Designing a nanobody against an HPt domain-containing protein

The target is an HPt domain-containing protein from Aliidiomarina: MQGKDAQLDTELLQQYVEILGKEGIAASFITFESMCPQYLQELHGLMGLENETAIRQCAHKMKGSCRSLGFIRLGQSMEVIEKEQWTMAQLEARVSAWGPMMHEDIAAAKAWLANQT

The starting nanobody, numbered sequentially rather than by an antibody scheme: QVQLQESGGGLVQAGDSLRLSCAASGRGFKLLFMGWFRQAPGKEREFVAGIRWEDGSIHYADFVKGRFTISRDNVKNTVYLQMNSLKPEDTAVYYCAALVQNIGDPFFLLGLYWGQGTQVTVSS

Here is the predicted structure of the unmutated complex.
Amino acid sequence: MQGKDAQLDTELLQQYVEILGKEGIAASFITFESMCPQYLQELHGLMGLENETAIRQCAHKMKGSCRSLGFIRLGQSMEVIEKEQWTMAQLEARVSAWGPMMHEDIAAAKAWLANQT
Amino acid sequence: QVQLQESGGGLVQAGDSLRLSCAASGRGFKLLFMGWFRQAPGKEREFVAGIRWEDGSIHYADFVKGRFTISRDNVKNTVYLQMNSLKPEDTAVYYCAALVQNIGDPFFLLGLYWGQGTQVTVSS
Repeated sequence: MQGKDAQLDTELLQQYVEILGKEGIAASFITFESMCPQYLQELHGLMGLENETAIRQCAHKMKGSCRSLGFIRLGQSMEVIEKEQWTMAQLEARVSAWGPMMHEDIAAAKAWLANQT
Repeated sequence: QVQLQESGGGLVQAGDSLRLSCAASGRGFKLLFMGWFRQAPGKEREFVAGIRWEDGSIHYADFVKGRFTISRDNVKNTVYLQMNSLKPEDTAVYYCAALVQNIGDPFFLLGLYWGQGTQVTVSS
């Protein structure tokens, strides 16, 4: 089992390669990448309303989506929003950092996949 | 949520046959794949055979070499593995796996579910 600061759950991804083939999991990464702007737009809207309960529910769903595709640290960051105490300034900083981290981790997943035989 | 029920394992002699089955039940999902993995003691879990549910395409691991046949019953959401010409090397716990897409969740992606496993033991 990979640590909670790990970038990718490669054991899970290897199982997906066996189940879906490389092309199948590549399509899932593309779908996730296309959905991320919608996740962030929803989260920013809820932050503008300062609706903490809805923010935590959105983070919960984002966490699940991340973990289902093996994005460990992206999911962990959403778990912090879901379960921990934070100020709006801390929340804004975390969400702002999440976007670049998401791009980095999707790129890492695609690179990992390209190296699978 | 999805529940998987495997059956059909047992102790047999080399050359014998066994048939495994696995049924998926539950609500709120679209089934994408069902199949079988196996894990021998001290070894990593490895793919055996599977069916992509949308088009029915079948995939086998190379070590199967025509000895195993996978099939399905679409109505019962059930997958079967016919294992012929069993060898001691086939001794393992066999796990049913199902990959699903959750219906009605606007953030839905993939869900991978596993059965509890069924032991297959092949003696010389």

Every structure here is a prediction, and every effect comes from comparing computed interfaces, not from measurement.

What does L110Q, in the binder's CDR3 loop, do? The modelled interaction gets weaker, and the starting design remains the parent sequence. Leu110 rests against the target's Tyr16, whereas the glutamine version cannot be placed reliably. A polar amide is probably a poorer partner for that aromatic ring.

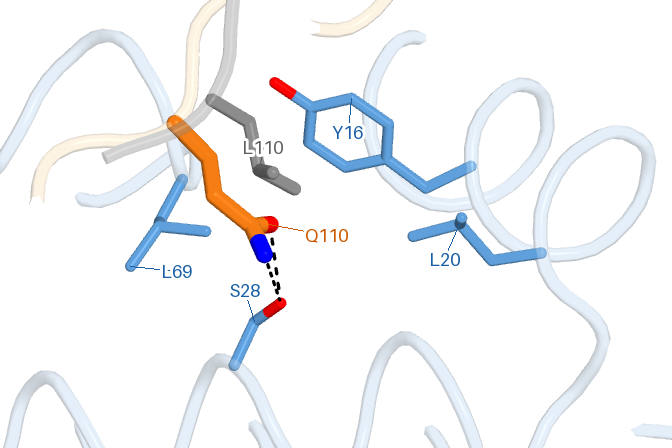
L110Q, with the old side chain in gray, the new one in orange, and target residues Tyr16, Leu20, Ser28 and Leu69 in blue. These views use one predicted model apiece and draw its polar contacts as dashes; the discussion ignores those that don't recur across predictions.

What about D55E in CDR2 together with N102D in CDR3? This design has a stronger modelled interaction and becomes the parent sequence. One edit lengthens an acidic side chain and the other adds a negative charge. Neither position makes consistent contact with the target before or after, so the contacts do not explain the gain.

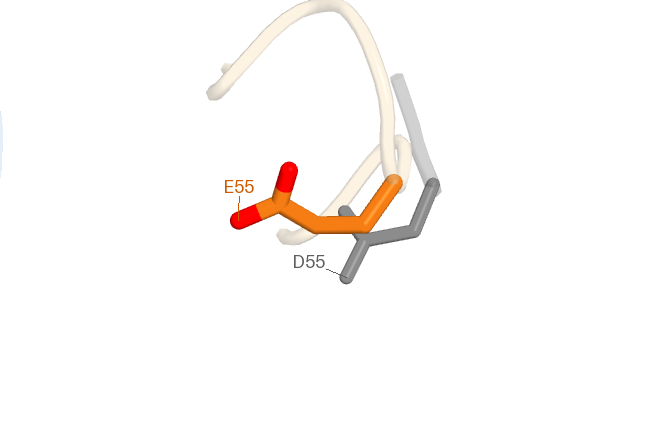
D55E, with no target residue near enough to be drawn.

How does the binder respond to L110T? The modelled interaction becomes much weaker. In this parent sequence, Leu110 only grazes the target's Tyr16, Ser28, Ser68 and Leu69, yet threonine leaves the binder's placement uncertain. As with glutamine, the likely cost is lost hydrophobic surface.

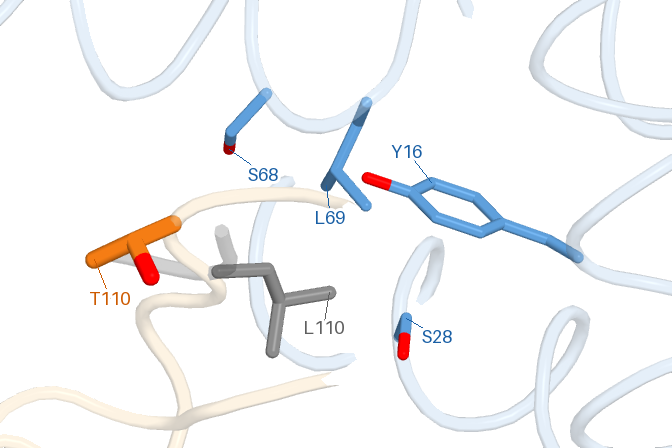
L110T overlaid on the earlier design's pose, beside target residues Tyr16, Ser28, Ser68 and Leu69.

What happens when F33W in CDR1 is paired with L112I in CDR3? The result is a far weaker modelled interaction. Phe33 had touched the target's Ile19, and Leu112 its Gln15, Tyr16 and Ile19, but now no dependable arrangement emerges. A larger ring or a relocated branch may fit poorly around Ile19, though the two cannot be separated.

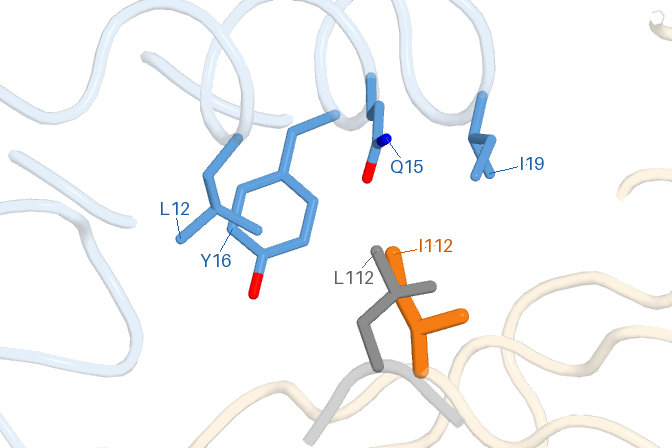
L112I with target residues Leu12, Gln15, Tyr16 and Ile19.

And if L112I comes with R52D in CDR2? Again the modelled interaction weakens greatly, and the binder's position is unclear. Arg52 had hydrogen-bonded to the backbone of the target's Ile19 and Leu20 while leaning on Leu20. Short, negative aspartate cannot donate such bonds, although L112I may share the blame.

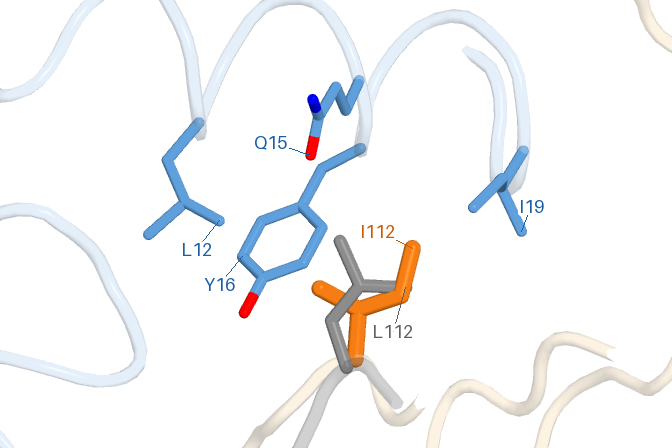
L112I beside the target's Gln15, Tyr16 and Ile19.

What does L109V in CDR3 do? It makes the modelled interaction much stronger and is carried forward. Leu109 touched the target's Gly64 and Ser65, while valine touches only Ser65. Nearby, the binder's Phe107 gains the target's Met62, and Phe108 gains contact with its Ser28 and a backbone hydrogen bond to its Tyr39. Meanwhile Phe107 leaves the target's Met35, and framework Trp114 leaves the target's Gln15. Valine, compact and branched at its beta carbon, may let the loop settle better against the helices.

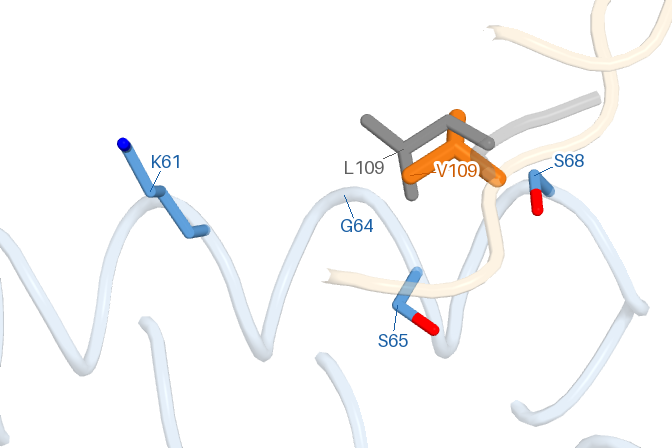
L109V with target residues Lys61, Gly64, Ser65 and Ser68.

How do R52K and the CDR3 edit F108H fare together? The modelled interaction is far weaker, with no trustworthy placement. The binder's Phe108 had nestled among the target's Ser28, Thr31, Phe32, Met35 and Leu69, its backbone hydrogen-bonded to Tyr39 and Ser65. Histidine is smaller and more polar, and lysine lacks arginine's broad hydrogen-bonding head, so either edit could be responsible.

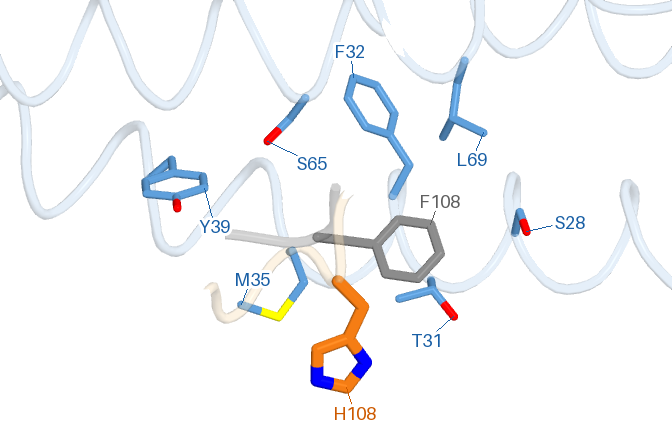
F108H among target residues including Thr31, Phe32, Met35 and Leu69.

What follows from F107R and F108I, side by side in CDR3? They weaken the modelled interaction sharply. Phe107 had lain against the target's Tyr39, Lys61 and Met62, but arginine finds no lasting partner, perhaps repelled by Lys61. Of Phe108's many target neighbours, isoleucine keeps only Thr31. Both losses plausibly contribute.

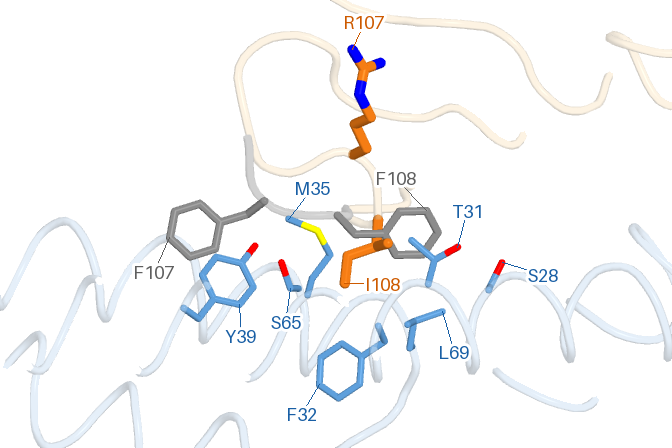
F108I and F107R with target residues including Thr31, Phe32, Met35 and Tyr39.

What if the CDR3 edits are D105R and F107I? The modelled interaction gets weaker. Isoleucine keeps the target's Tyr39 and Lys61 but loses Met62, suggesting that it only partly replaces the ring. Asp105 had brushed the target's Lys61, whereas arginine makes no regular contact, and this charge reversal may also count.

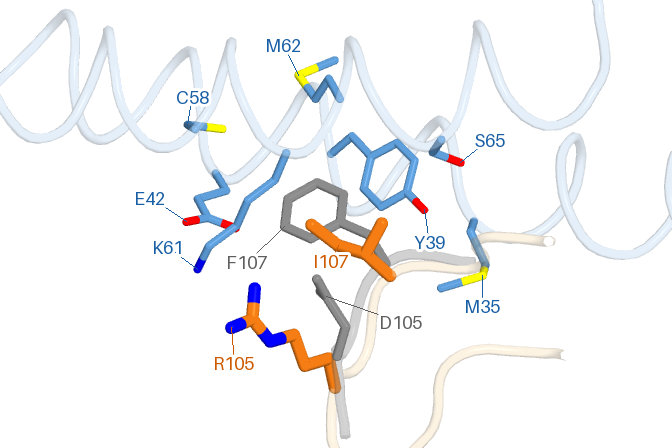
F107I and D105R with target residues including Tyr39, Lys61 and Met62.

Where do V109Y and L112K take the design? Toward a weaker modelled interaction. Tyrosine meets the target's Gly64 and Ser68 instead of Ser65. Lysine hydrogen-bonds to the target's Gln15 but gives up leucine's contact with Tyr16 and Ile19. Elsewhere, the binder's Leu32 and Phe107 gain the target's Leu20 and Cys58 respectively, while its Phe37 and Leu99 lose the target's Ile19 and its Leu110 loses Leu69. The new contacts apparently do not repay the lost hydrophobic ones.

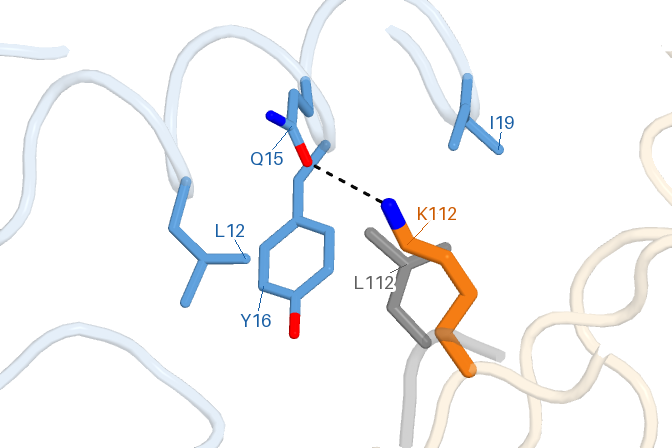
L112K with target residues Leu12, Gln15, Tyr16 and Ile19.

What comes of combining L99F and V109I, both in CDR3? The modelled interaction becomes much weaker, and the complex has no reliable geometry. Leu99 had fitted against the target's Tyr16, Ile19 and Leu20, and Val109 against its Ser65. Both edits add bulk, so this design alone cannot tell which matters.

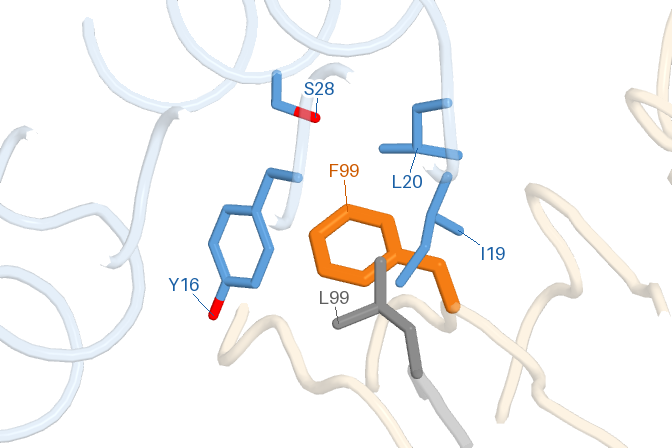
L99F with target residues Tyr16, Ile19, Leu20 and Ser28.

What does L99F do by itself? It is enough to make the modelled interaction far weaker, again leaving the placement in doubt. Phenylalanine is hydrophobic like leucine, so the likely problem is shape: a rigid ring may not fit among the target's Tyr16, Ile19 and Leu20.

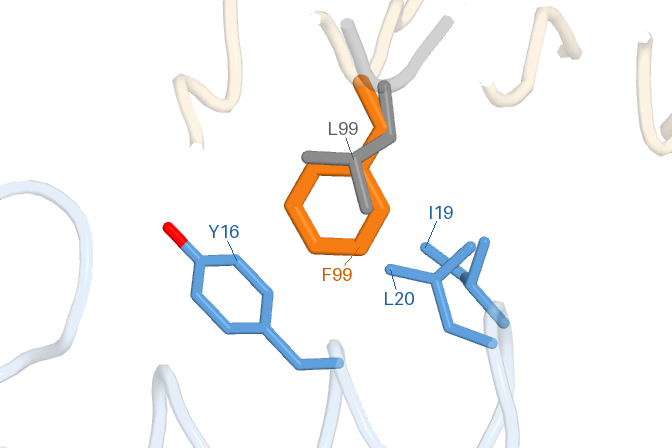
L99F beside the target's Tyr16, Ile19 and Leu20.

How does D105R fare alongside F107N? This pair greatly weakens the modelled interaction. Arg105 again has no consistent partner, and Asn107 trades the ring's contacts with the target's Tyr39, Lys61 and Met62 for a hydrogen bond to Tyr39. Since D105R with F107I costs less, position 107 appears to favor hydrophobic surface over a polar bond.

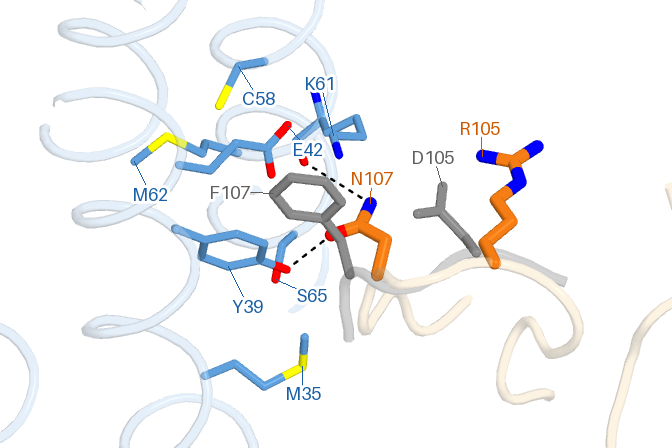
F107N and D105R with target residues including Tyr39, Glu42, Lys61 and Met62.

What about I58L in CDR2 with V109I? The modelled interaction is about the same, and the parent sequence stays. Neither residue at binder position 58 engages the target steadily. Ile109 touches the target's Gly64 as well as Ser65, and the binder's Asp105 settles against the target's Lys61. Leucine also touched Gly64, so valine's advantage over it more likely lies in the beta branching that isoleucine shares than in avoiding that contact.

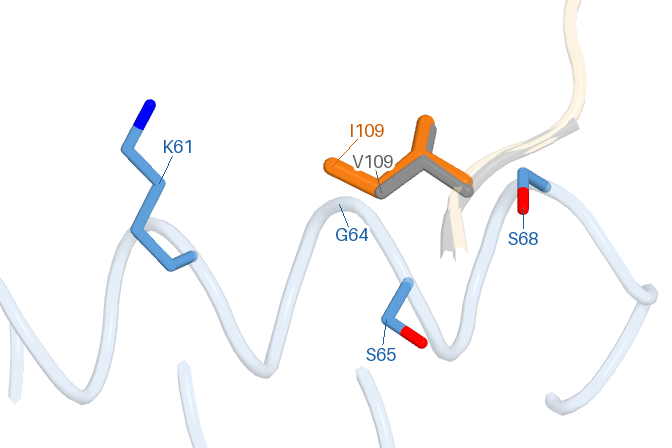
V109I with target residues Lys61, Gly64, Ser65 and Ser68.

What is the effect of F108W with L112Y? A much weaker modelled interaction results. Trp108 retains the backbone hydrogen bonds and the target's Ser28, Thr31 and Leu69, but loses Phe32 and Met35. Tyr112 keeps the target's Gln15 and Ile19 but loses Tyr16. New contacts from the binder's Phe107 and Val109 to the target's Glu42 and Gly64, respectively, do not compensate. Either larger side chain may be unable to seat fully.

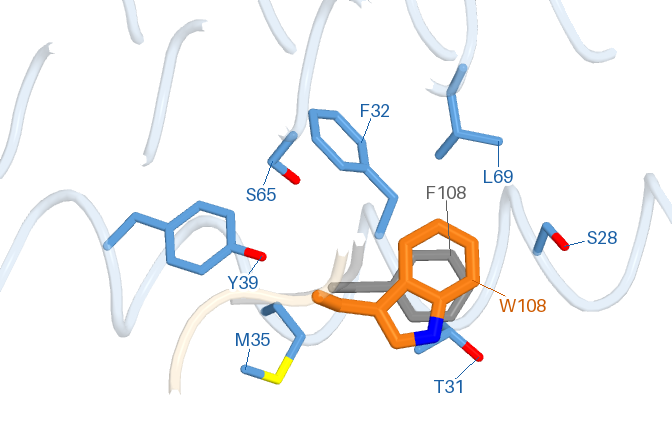
F108W among target residues including Ser28, Phe32, Met35 and Leu69.

What happens with F108T alone? The modelled interaction weakens sharply. Threonine merely skims the target's Ser65 and Ser68, abandoning the patch around Phe32 and Met35, and the binder's Phe107 loses the target's Met62. This single edit isolates the importance of Phe108, whose ring probably both fills the patch and steadies its neighbour.

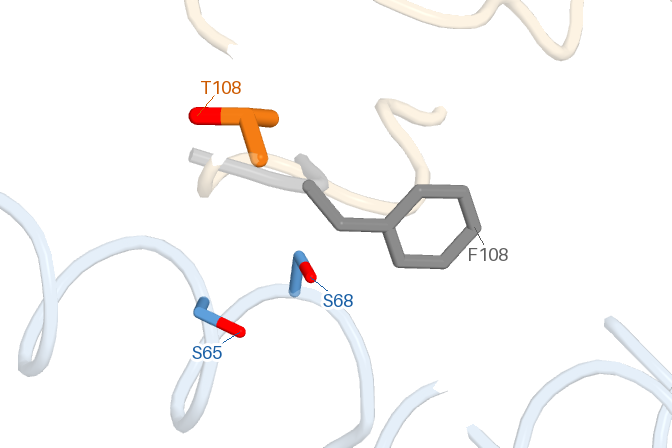
F108T, with the old binder overlaid on the new pose, near target residues Ser65 and Ser68.

How does a design with L99F and F108L compare? Its modelled interaction is far weaker. No credible placement replaces Leu99's fit around the target's Ile19 or Phe108's around its Phe32. Because L99F is already very costly alone, this says little about leucine at position 108.

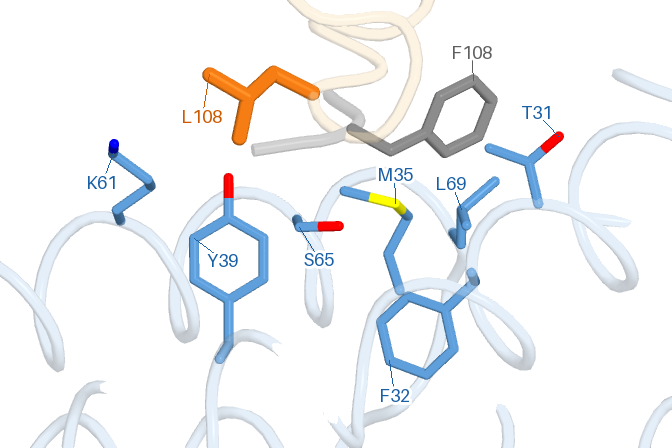
F108L with target residues including Thr31, Phe32, Met35 and Leu69.

What do D105T and G111K, both in CDR3, bring? The modelled interaction gets stronger, and both edits are kept. Asp105's faint contact with the target's Lys61 disappears, neither new side chain holds onto the target, and the binder's Leu112 loses the target's Tyr16. The contacts do not account for the improvement, and neither edit can be credited alone.

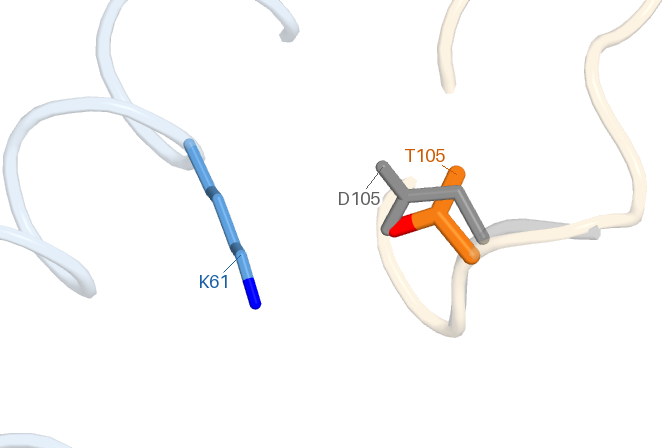
D105T near the target's Lys61.

The best design overall carries D55E, N102D, D105T, L109V and G111K, and its modelled interaction is much stronger than the starting design's.

Its sequence is: QVQLQESGGGLVQAGDSLRLSCAASGRGFKLLFMGWFRQAPGKEREFVAGIRWEEGSIHYADFVKGRFTISRDNVKNTVYLQMNSLKPEDTAVYYCAALVQDIGTPFFVLKLYWGQGTQVTVSS

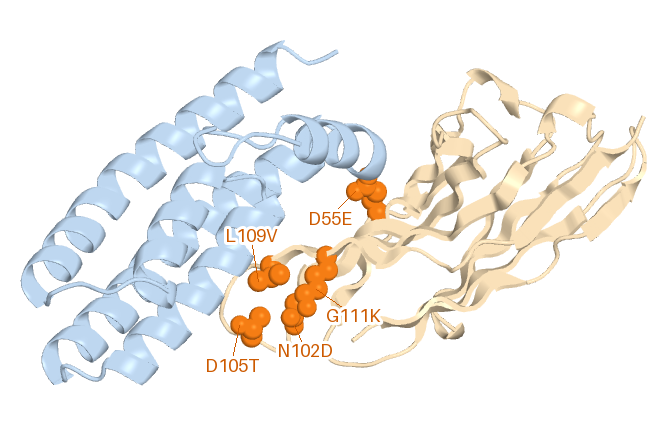
The whole final complex, with the target in pale blue, the binder in pale orange and side chains that differ from the start as orange spheres.

Against this target, the predictions favor a hydrophobic CDR3 with closely fitted side chains. They favor phenylalanine at 107, against the target's Tyr39, Lys61 and Met62, and at 108, against its Ser28, Thr31, Phe32, Met35 and Leu69, with backbone hydrogen bonds to Tyr39 and Ser65. Position 109 suits a beta-branched residue, valine or probably isoleucine. Position 110 suits leucine, which meets the target's Tyr16 and Leu69 and bonds through its backbone to Ser68.

Along the target's stretch from Gln15 to Leu20, the predictions favor keeping the binder's Leu99 and, on the evidence of paired edits only, Phe33, Leu112 and the hydrogen-bonding Arg52. Framework Phe37 and Phe47 cover the target's Ile19 and Glu18 but remain untested. The predictions argue against polar replacements at 107, 108 or 110, against phenylalanine at 99, and against trading a snug hydrophobic contact for a lone hydrogen bond.